A nanobody against glutamate racemase, mutation by mutation

Our starting design is a nanobody of 113 residues that lies against a mostly helical surface of its target, glutamate racemase. Every structure and every outcome we discuss is computed, and none is measured.

The target sequence is: MDNRPIGLLDSGVGGLTVARELLRQLPNEEIVYIGDTRRAPYGPRSREQIIAFTWDMVNFLLSKNVKMIVMACNTATAMALEIVKEELDIPVIGVILPGASSAIQKTKTNKIGVIATQASIRSDEYHKTIARKSSAIEVLSLACPKFVSIVESNEMESEIAKRVVSESLAPLVGKIDTLILGCTHYPLLRPLIQETMGKEVRLIDSGAEAVRDISVLLNYFEINAHERKEFQHCFYTTAGVNSFREIAEKWLNIGHLHIEHAEIENFNKEK

The starting nanobody is: QVQLQESGGGLVQPGGSLRLSCAASGTGENIFFAGWYRQAPGKERELVASITKKGTTNYAESVEGRFTISRDNVKNTLYLQMNSLKPEDTAMYYCRDFRRNSWGQGTQVTVSS

Modelled complex:
Amino acid sequence: MDNRPIGLLDSGVGGLTVARELLRQLPNEEIVYIGDTRRAPYGPRSREQIIAFTWDMVNFLLSKNVKMIVMACNTATAMALEIVKEELDIPVIGVILPGASSAIQKTKTNKIGVIATQASIRSDEYHKTIARKSSAIEVLSLACPKFVSIVESNEMESEIAKRVVSESLAPLVGKIDTLILGCTHYPLLRPLIQETMGKEVRLIDSGAEAVRDISVLLNYFEINAHERKEFQHCFYTTAGVNSFREIAEKWLNIGHLHIEHAEIENFNKEK
Amino acid sequence: QVQLQESGGGLVQPGGSLRLSCAASGTGENIFFAGWYRQAPGKERELVASITKKGTTNYAESVEGRFTISRDNVKNTLYLQMNSLKPEDTAMYYCRDFRRNSWGQGTQVTVSS
């Protein structure tokens, strides 16, 4: 049993959907969240920049004495997960494998769709991960570049959002039985995505599946937190605290979150 | 506490070569996961090469094929061999131990005719 926090890292705010699932499924676990909002977005960054940025966040989380690191970022997972896993002695989990594994287990027709950002689709990591585990599965990948902006502008219930989601997903309708939500923003569009794809298509929330895998790992290593009266979740952002607070308190539906600014680029701080 | 000391910088003509060294001291363990950054005037610091504990190397696109990172575990020293140098390689070069989040003080590389 271990009351140390679980560390979550993300390039920005999208990882809050993973935090939301962790809070819902594992209420005894304390989290420490770092969002590198100052250097977001990570999509256009080079591989070496993403490795460097991810390590800044990893070192920050290690300074908070976390028992596990969760890469709640598709881009960081794709570029840095294996490096971080090899270098650390604590468990490290990303968001791609849990979503892919769940989809493989649940598909009945072997036809899986993946929706993601254009950068994530170009990386091909979902397709490669699925192919390594099963050669029989057909993967249909689709970039949905407008979805993140709909979520971040808080337009998820507008008639424009309904039209955009319907039009964007049209190429997949009738062609798959399982759809991976391959961006941490997309679960906030779940009702519209489900309506468009029909109730027979199983939607896989990669963040929710990652939290299921976290629960399994906590049990396997015997590092579950004990039930206790008081602990505090801590959220950190590298850009403005006020803008981050507005999004975080809304998405998590929790008031008065403990949010701090973090300086994670510890270069030339000597006096 | 680990201390990192870079050396090997200097002035070189375009097309020339330099070898940077980063000697580590003050720790019971060798530096394993490490890298080289550079910062040109007015620009943000960028990672140009890294080497993992298992020896896997990664390079920025702008230096791939020209720079080689290596590590000598006996001397506890990190190297950056820089070939076919260009004026745009002019920068202060820093080594970093990623595991300990430690930085050297830098060595200047200037590529000018």

We number sequentially along each chain, without an antibody numbering scheme. The binder uses all three of its CDR loops. Phe33 in CDR1 rests on the target's Trp55, Ile83 and Glu87, CDR2 reaches the target's Arg47, Ile83, Glu86 and Glu87, and CDR3 meets the target's Trp55, Asp56, Asn59 and Glu87. The framework joins in, with Tyr37 and Leu47 on the target's Ala52, and Arg45, Tyr94 and Trp103 on its Phe267. Each mutation is made in the binder, and each variant is built on the running best and compared with it.

We begin with Thr52Ile and Tyr59Asn together in CDR2. Once they are made, the binder is predicted to grip the target more loosely. The new isoleucine leans on the target's Ile83 just as threonine does, and the binder's residue 59 only grazes the target's Glu48 either way. These contacts do not explain the loss, and we cannot say which mutation causes it.

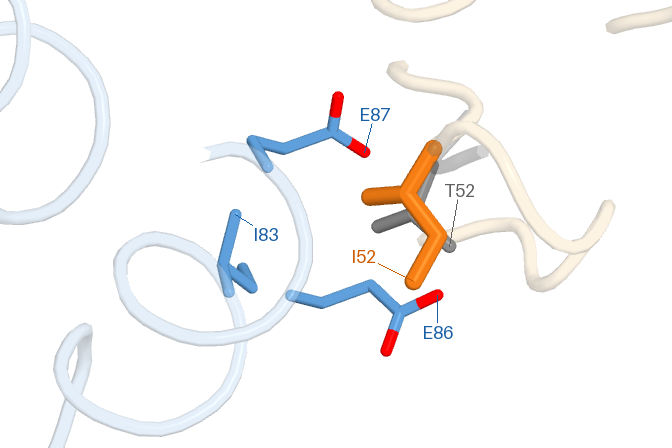
Thr52Ile near the target's Ile83, Glu86 and Glu87, with the old side chain gray, the new one orange and target residues blue, as in every close-up. These views use one predicted model apiece and draw its polar contacts as dashes; the text follows the consensus of the predictions, so the two can differ.

Next we make Asn101Leu in CDR3, and the predicted outcome is a steep decline. Asn101 sits against the target's Asn59, whereas with leucine the binder has no reliable placement on the target. Leucine is similar in size but has no polar amide, so this spot may prefer a polar neighbor.

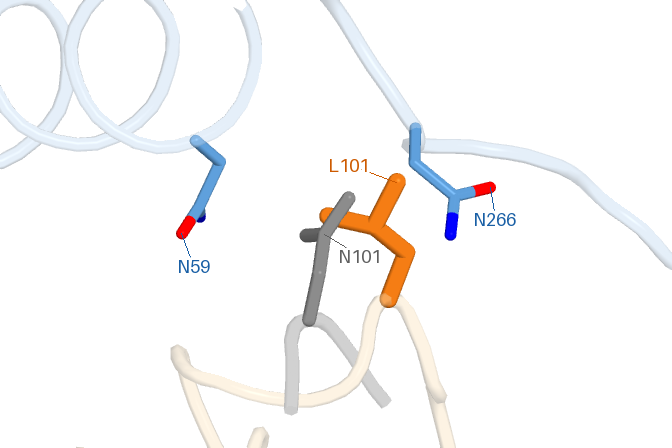
Asn101Leu beside the target's Asn59 and Asn266.

With Arg96Met, also in CDR3, binding is expected to fall sharply. Arg96 forms a salt bridge with the target's Asp56. Methionine is long and flexible too, but it carries no charge, and the modelled complex becomes uncertain. That suggests reach alone is not enough here.

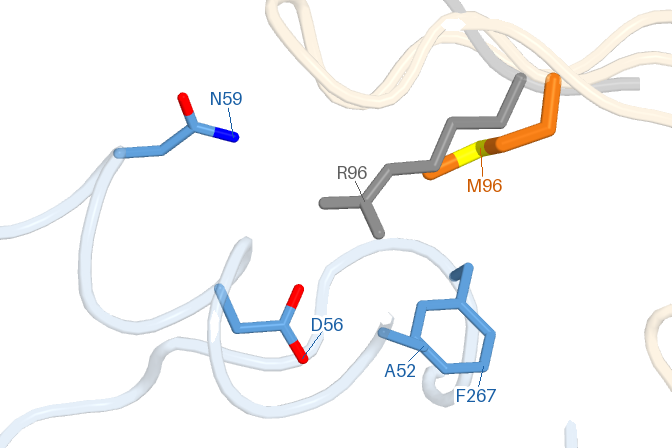
Arg96Met with the target's Ala52, Asp56, Asn59 and Phe267.

From what the model says, Arg96Pro likely diminishes binding a great deal. Again the partner for the target's Asp56 is gone, and no dependable pose emerges. Proline also restricts the backbone and removes its NH group, which may add to the cost.

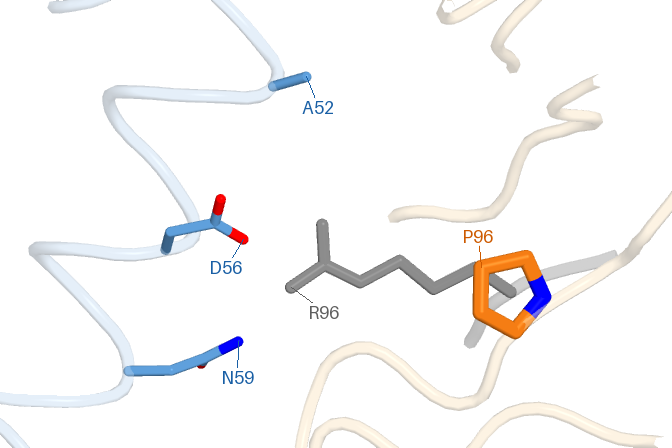
Arg96Pro, laid onto the earlier design's pose, near the target's Ala52, Asp56 and Asn59.

Once Phe33Asn is introduced in CDR1, the predicted interaction weakens greatly. The phenylalanine ring spans the target's Trp55, Ile83 and Glu87, while the asparagine variant cannot be placed with confidence. A small polar amide is probably a poor cover for those tryptophan and isoleucine surfaces.

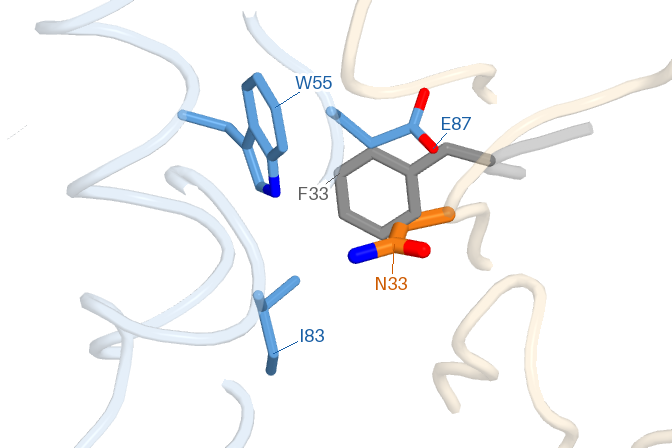
Phe33Asn facing the target's Trp55, Ile83 and Glu87.

Make Arg99Tyr in CDR3, and the binder is expected to hold the target far more loosely. Arg99 lies along the target's Glu87 and hydrogen bonds to its backbone. Tyrosine gives up both contacts and settles on the target's Leu88. A stiff, neutral ring may suit this acidic stretch less well than a flexible, positive chain.

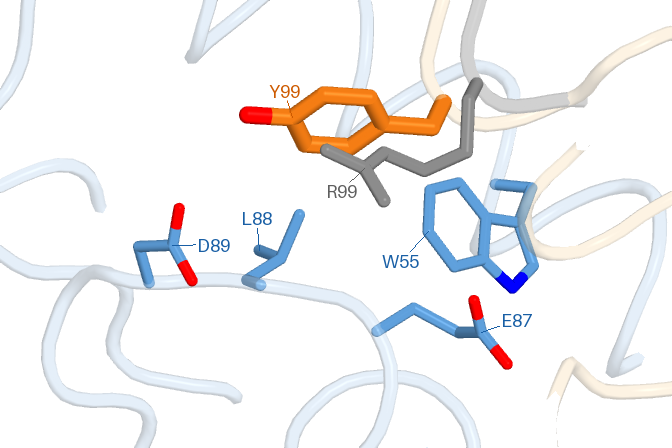
Arg99Tyr among the target's Trp55, Glu87, Leu88 and Asp89.

Now we make Arg96His, and the computed result is a large decline. Histidine, shorter and mostly neutral, finds no lasting contact with the target. The binder's Phe98 gains a backbone hydrogen bond to the target's Trp55, but its Asn101 leaves the target's Asn59. Methionine, proline and histidine all forfeit the salt bridge to the target's Asp56, which is the simplest explanation for their shared outcome.

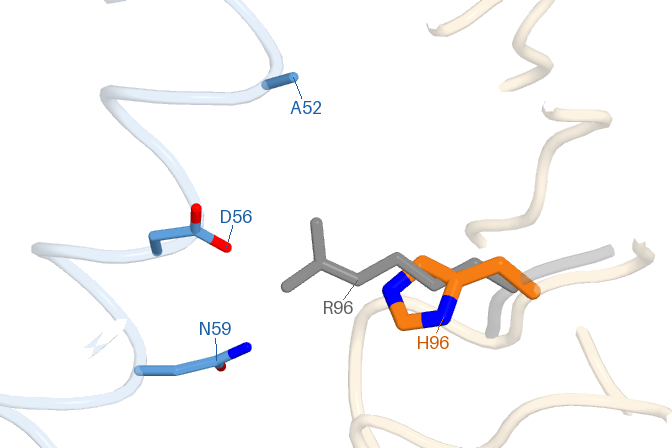
Arg96His near the target's Ala52, Asp56 and Asn59.

For the Phe98Val variant, in CDR3, we expect binding to decrease markedly. Phe98 presses its ring against the target's Trp55, and its backbone hydrogen bonds to the target's Asn59. With valine the pose is no longer trustworthy. Valine has the same backbone groups to offer, so the missing ring is the likelier cause.

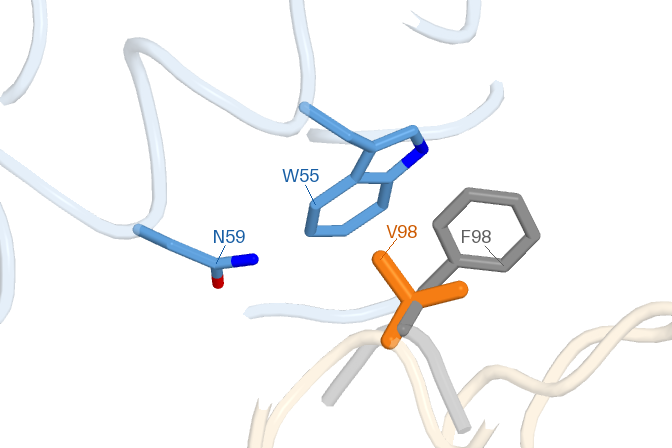
Phe98Val beside the target's Trp55 and Asn59.

The model says that Asn58Tyr, in CDR2, likely enhances binding. Asparagine makes a hydrogen bond to the target's Arg47, and tyrosine trades it for packing against the target's Arg47, Ile51 and Ile83. The broader nonpolar contact seems worth more than that bond, even though the binder's Glu44 now comes near a like charge, the target's Glu265. This variant becomes the running best.

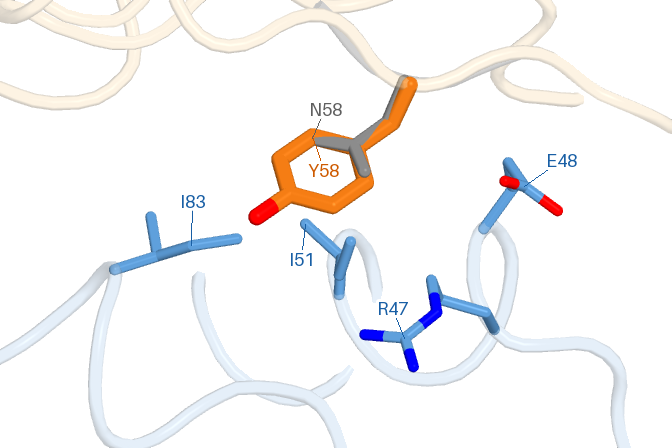
Asn58Tyr with the target's Arg47, Glu48, Ile51 and Ile83.

Once Phe33Tyr is introduced, the modelled interaction weakens. Phe33 by now touches the target's Ile51 as well as Trp55, Ile83 and Glu87. Tyrosine keeps the first three and meets Glu87 through a backbone hydrogen bond instead. Elsewhere, the binder's Phe98 gains the target's Ala52 and its Arg99 gains Leu88, but framework residues Tyr37 and Leu47 both lose Ala52. The added hydroxyl may shift how the binder sits, so we keep phenylalanine.

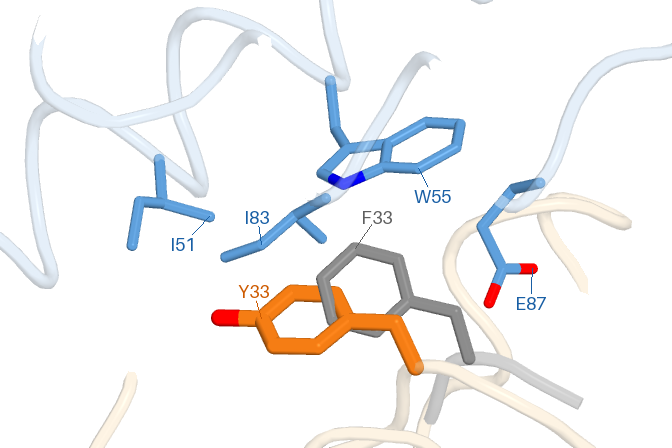
Phe33Tyr against the target's Ile51, Trp55, Ile83 and Glu87.

With Arg99Lys, the binder is predicted to grip about as tightly as the running best. Lysine lacks arginine's hydrogen bond to the backbone of the target's Glu87, and only brushes Trp55, Asn59 and Glu87. That bond therefore looks dispensable, and what lysine retains and tyrosine lacks is flexibility and positive charge. The running best keeps its arginine.

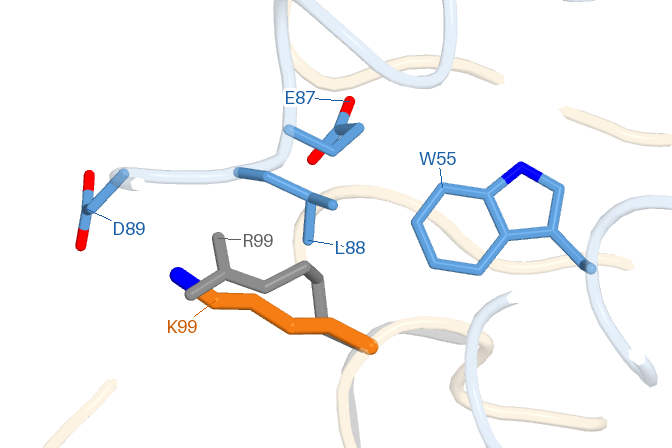
Arg99Lys near the target's Trp55, Glu87, Leu88 and Asp89.

We change CDR1 with Phe32Asn, and the predicted outcome is an improvement. Phenylalanine hardly reaches the target's Glu87, while asparagine rests against it. The binder's Leu47 also picks up the target's Ile51, although its Lys53 and Arg99 lose their hydrogen bonds to Glu87. A small polar residue may be more comfortable beside this glutamate and let the binder settle differently. We carry Asn32 forward.

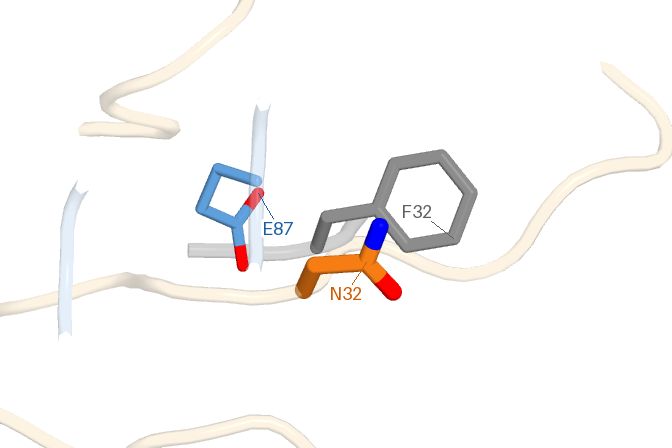
Phe32Asn next to the target's Glu87.

When Gly28Asp in CDR1 is paired with Arg99Lys, binding is expected to increase. Residue 28 has no stable contact with the target before or after. Arg99 in this background only skims the surface, whereas lysine hydrogen bonds to the backbone of the target's Glu87 and lies against Leu88. Meanwhile the binder's Asn32 eases off Glu87. Lysine alone made no difference in an earlier background, and aspartate is never tried alone, so we cannot divide the credit. Both join the running best.

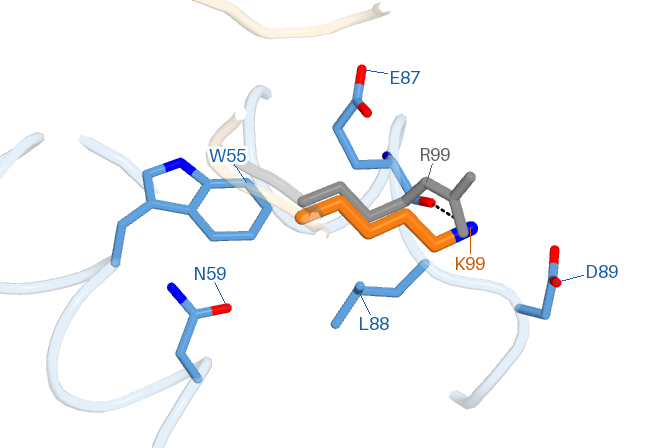
Arg99Lys, made together with Gly28Asp, near the target's Trp55, Asn59, Glu87, Leu88 and Asp89.

According to the model, Tyr59Trp together with Phe98Tyr likely reduces binding severely. Beforehand, the binder's Tyr59 is just within reach of the target's Arg47 and Glu48, and Phe98 holds its place on Trp55. Afterward there is no convincing pose. Both side chains grow, and either or both could be responsible.

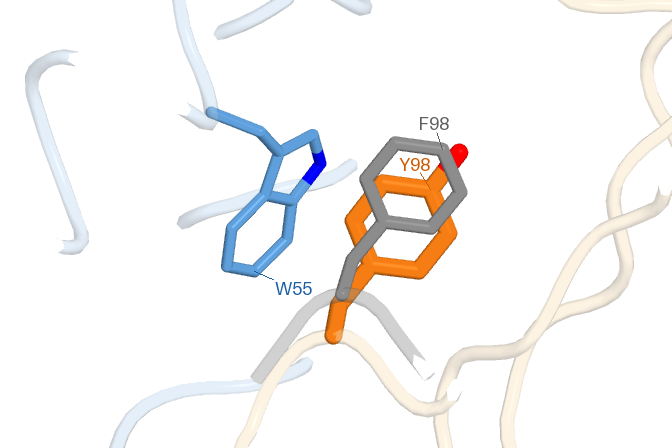
Phe98Tyr, made together with Tyr59Trp, beside the target's Trp55.

Once Phe98Leu is introduced, the computed interaction becomes much weaker. The binder again lacks a reliable placement, so we can no longer count on the contacts with the target's Trp55 and Asn59. Leucine is larger than valine and still hydrophobic, yet it too falls far short. The target's tryptophan seems to call for a flat aromatic partner.

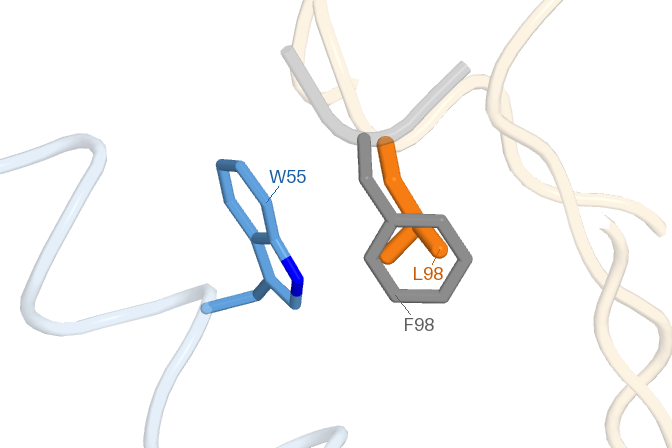
Phe98Leu against the target's Trp55.

With Asn32Phe, which restores the original residue, the binder is predicted to grip far more loosely. Asn32 only just touches the target's Glu87, and phenylalanine makes no persistent contact. The binder's Lys53 and Trp103 regain hydrogen bonds, to the target's Glu87 and Asn266 respectively. But its Phe33 and Leu47 both lose the target's Ile51, and Phe33 loses a backbone hydrogen bond to Glu87. So residue 32 probably acts largely through how its neighbors sit, and asparagine stays.

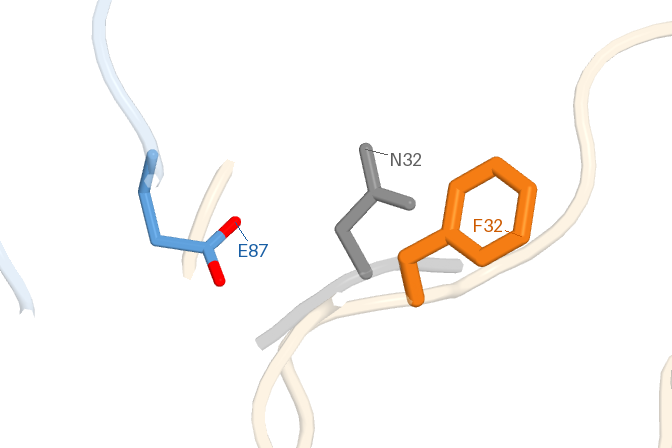
Asn32Phe near the target's Glu87.

The best design overall carries Gly28Asp, Phe32Asn, Asn58Tyr and Arg99Lys. It is predicted to bind far better than the starting design, and its interface is modelled with confidence.

Its sequence is: QVQLQESGGGLVQPGGSLRLSCAASGTDENINFAGWYRQAPGKERELVASITKKGTTYYAESVEGRFTISRDNVKNTLYLQMNSLKPEDTAMYYCRDFKRNSWGQGTQVTVSS

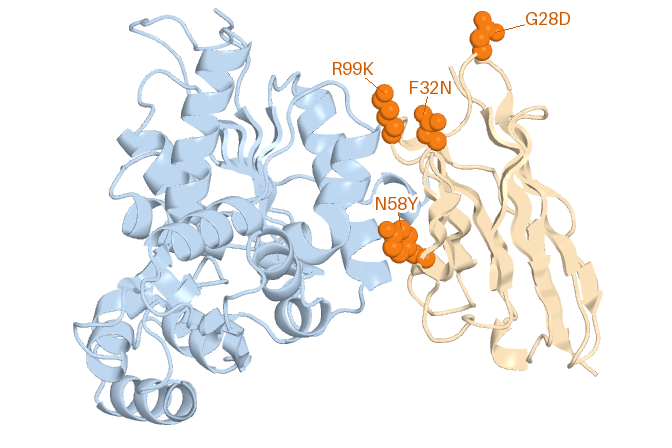
The whole final complex, with the target pale blue, the binder pale orange and the side chains that differ from the start as orange spheres.

So what does this target want? The predictions favor aromatic cover for its helical face: the binder's Phe33 over Ile51, Trp55 and Ile83, Phe98 on Trp55, and Tyr58 against Arg47 and Ile83. They favor arginine at binder position 96, paired with the target's Asp56, and a flexible, positive side chain at 99, near the target's Glu87. Small, polar asparagine is preferred at 32 and 101. The framework contacts with the target's Ala52 and Phe267 remain in the final model, though no mutation tests them directly.

The predictions argue against giving up the salt bridge at 96, replacing Phe33 with asparagine or even tyrosine, or putting an aliphatic side chain at 98. They also disfavor phenylalanine at 32, tyrosine at 99 and leucine at 101. On this surface, well-seated rings and suitably placed charges appear to matter more than extra hydrogen bonds.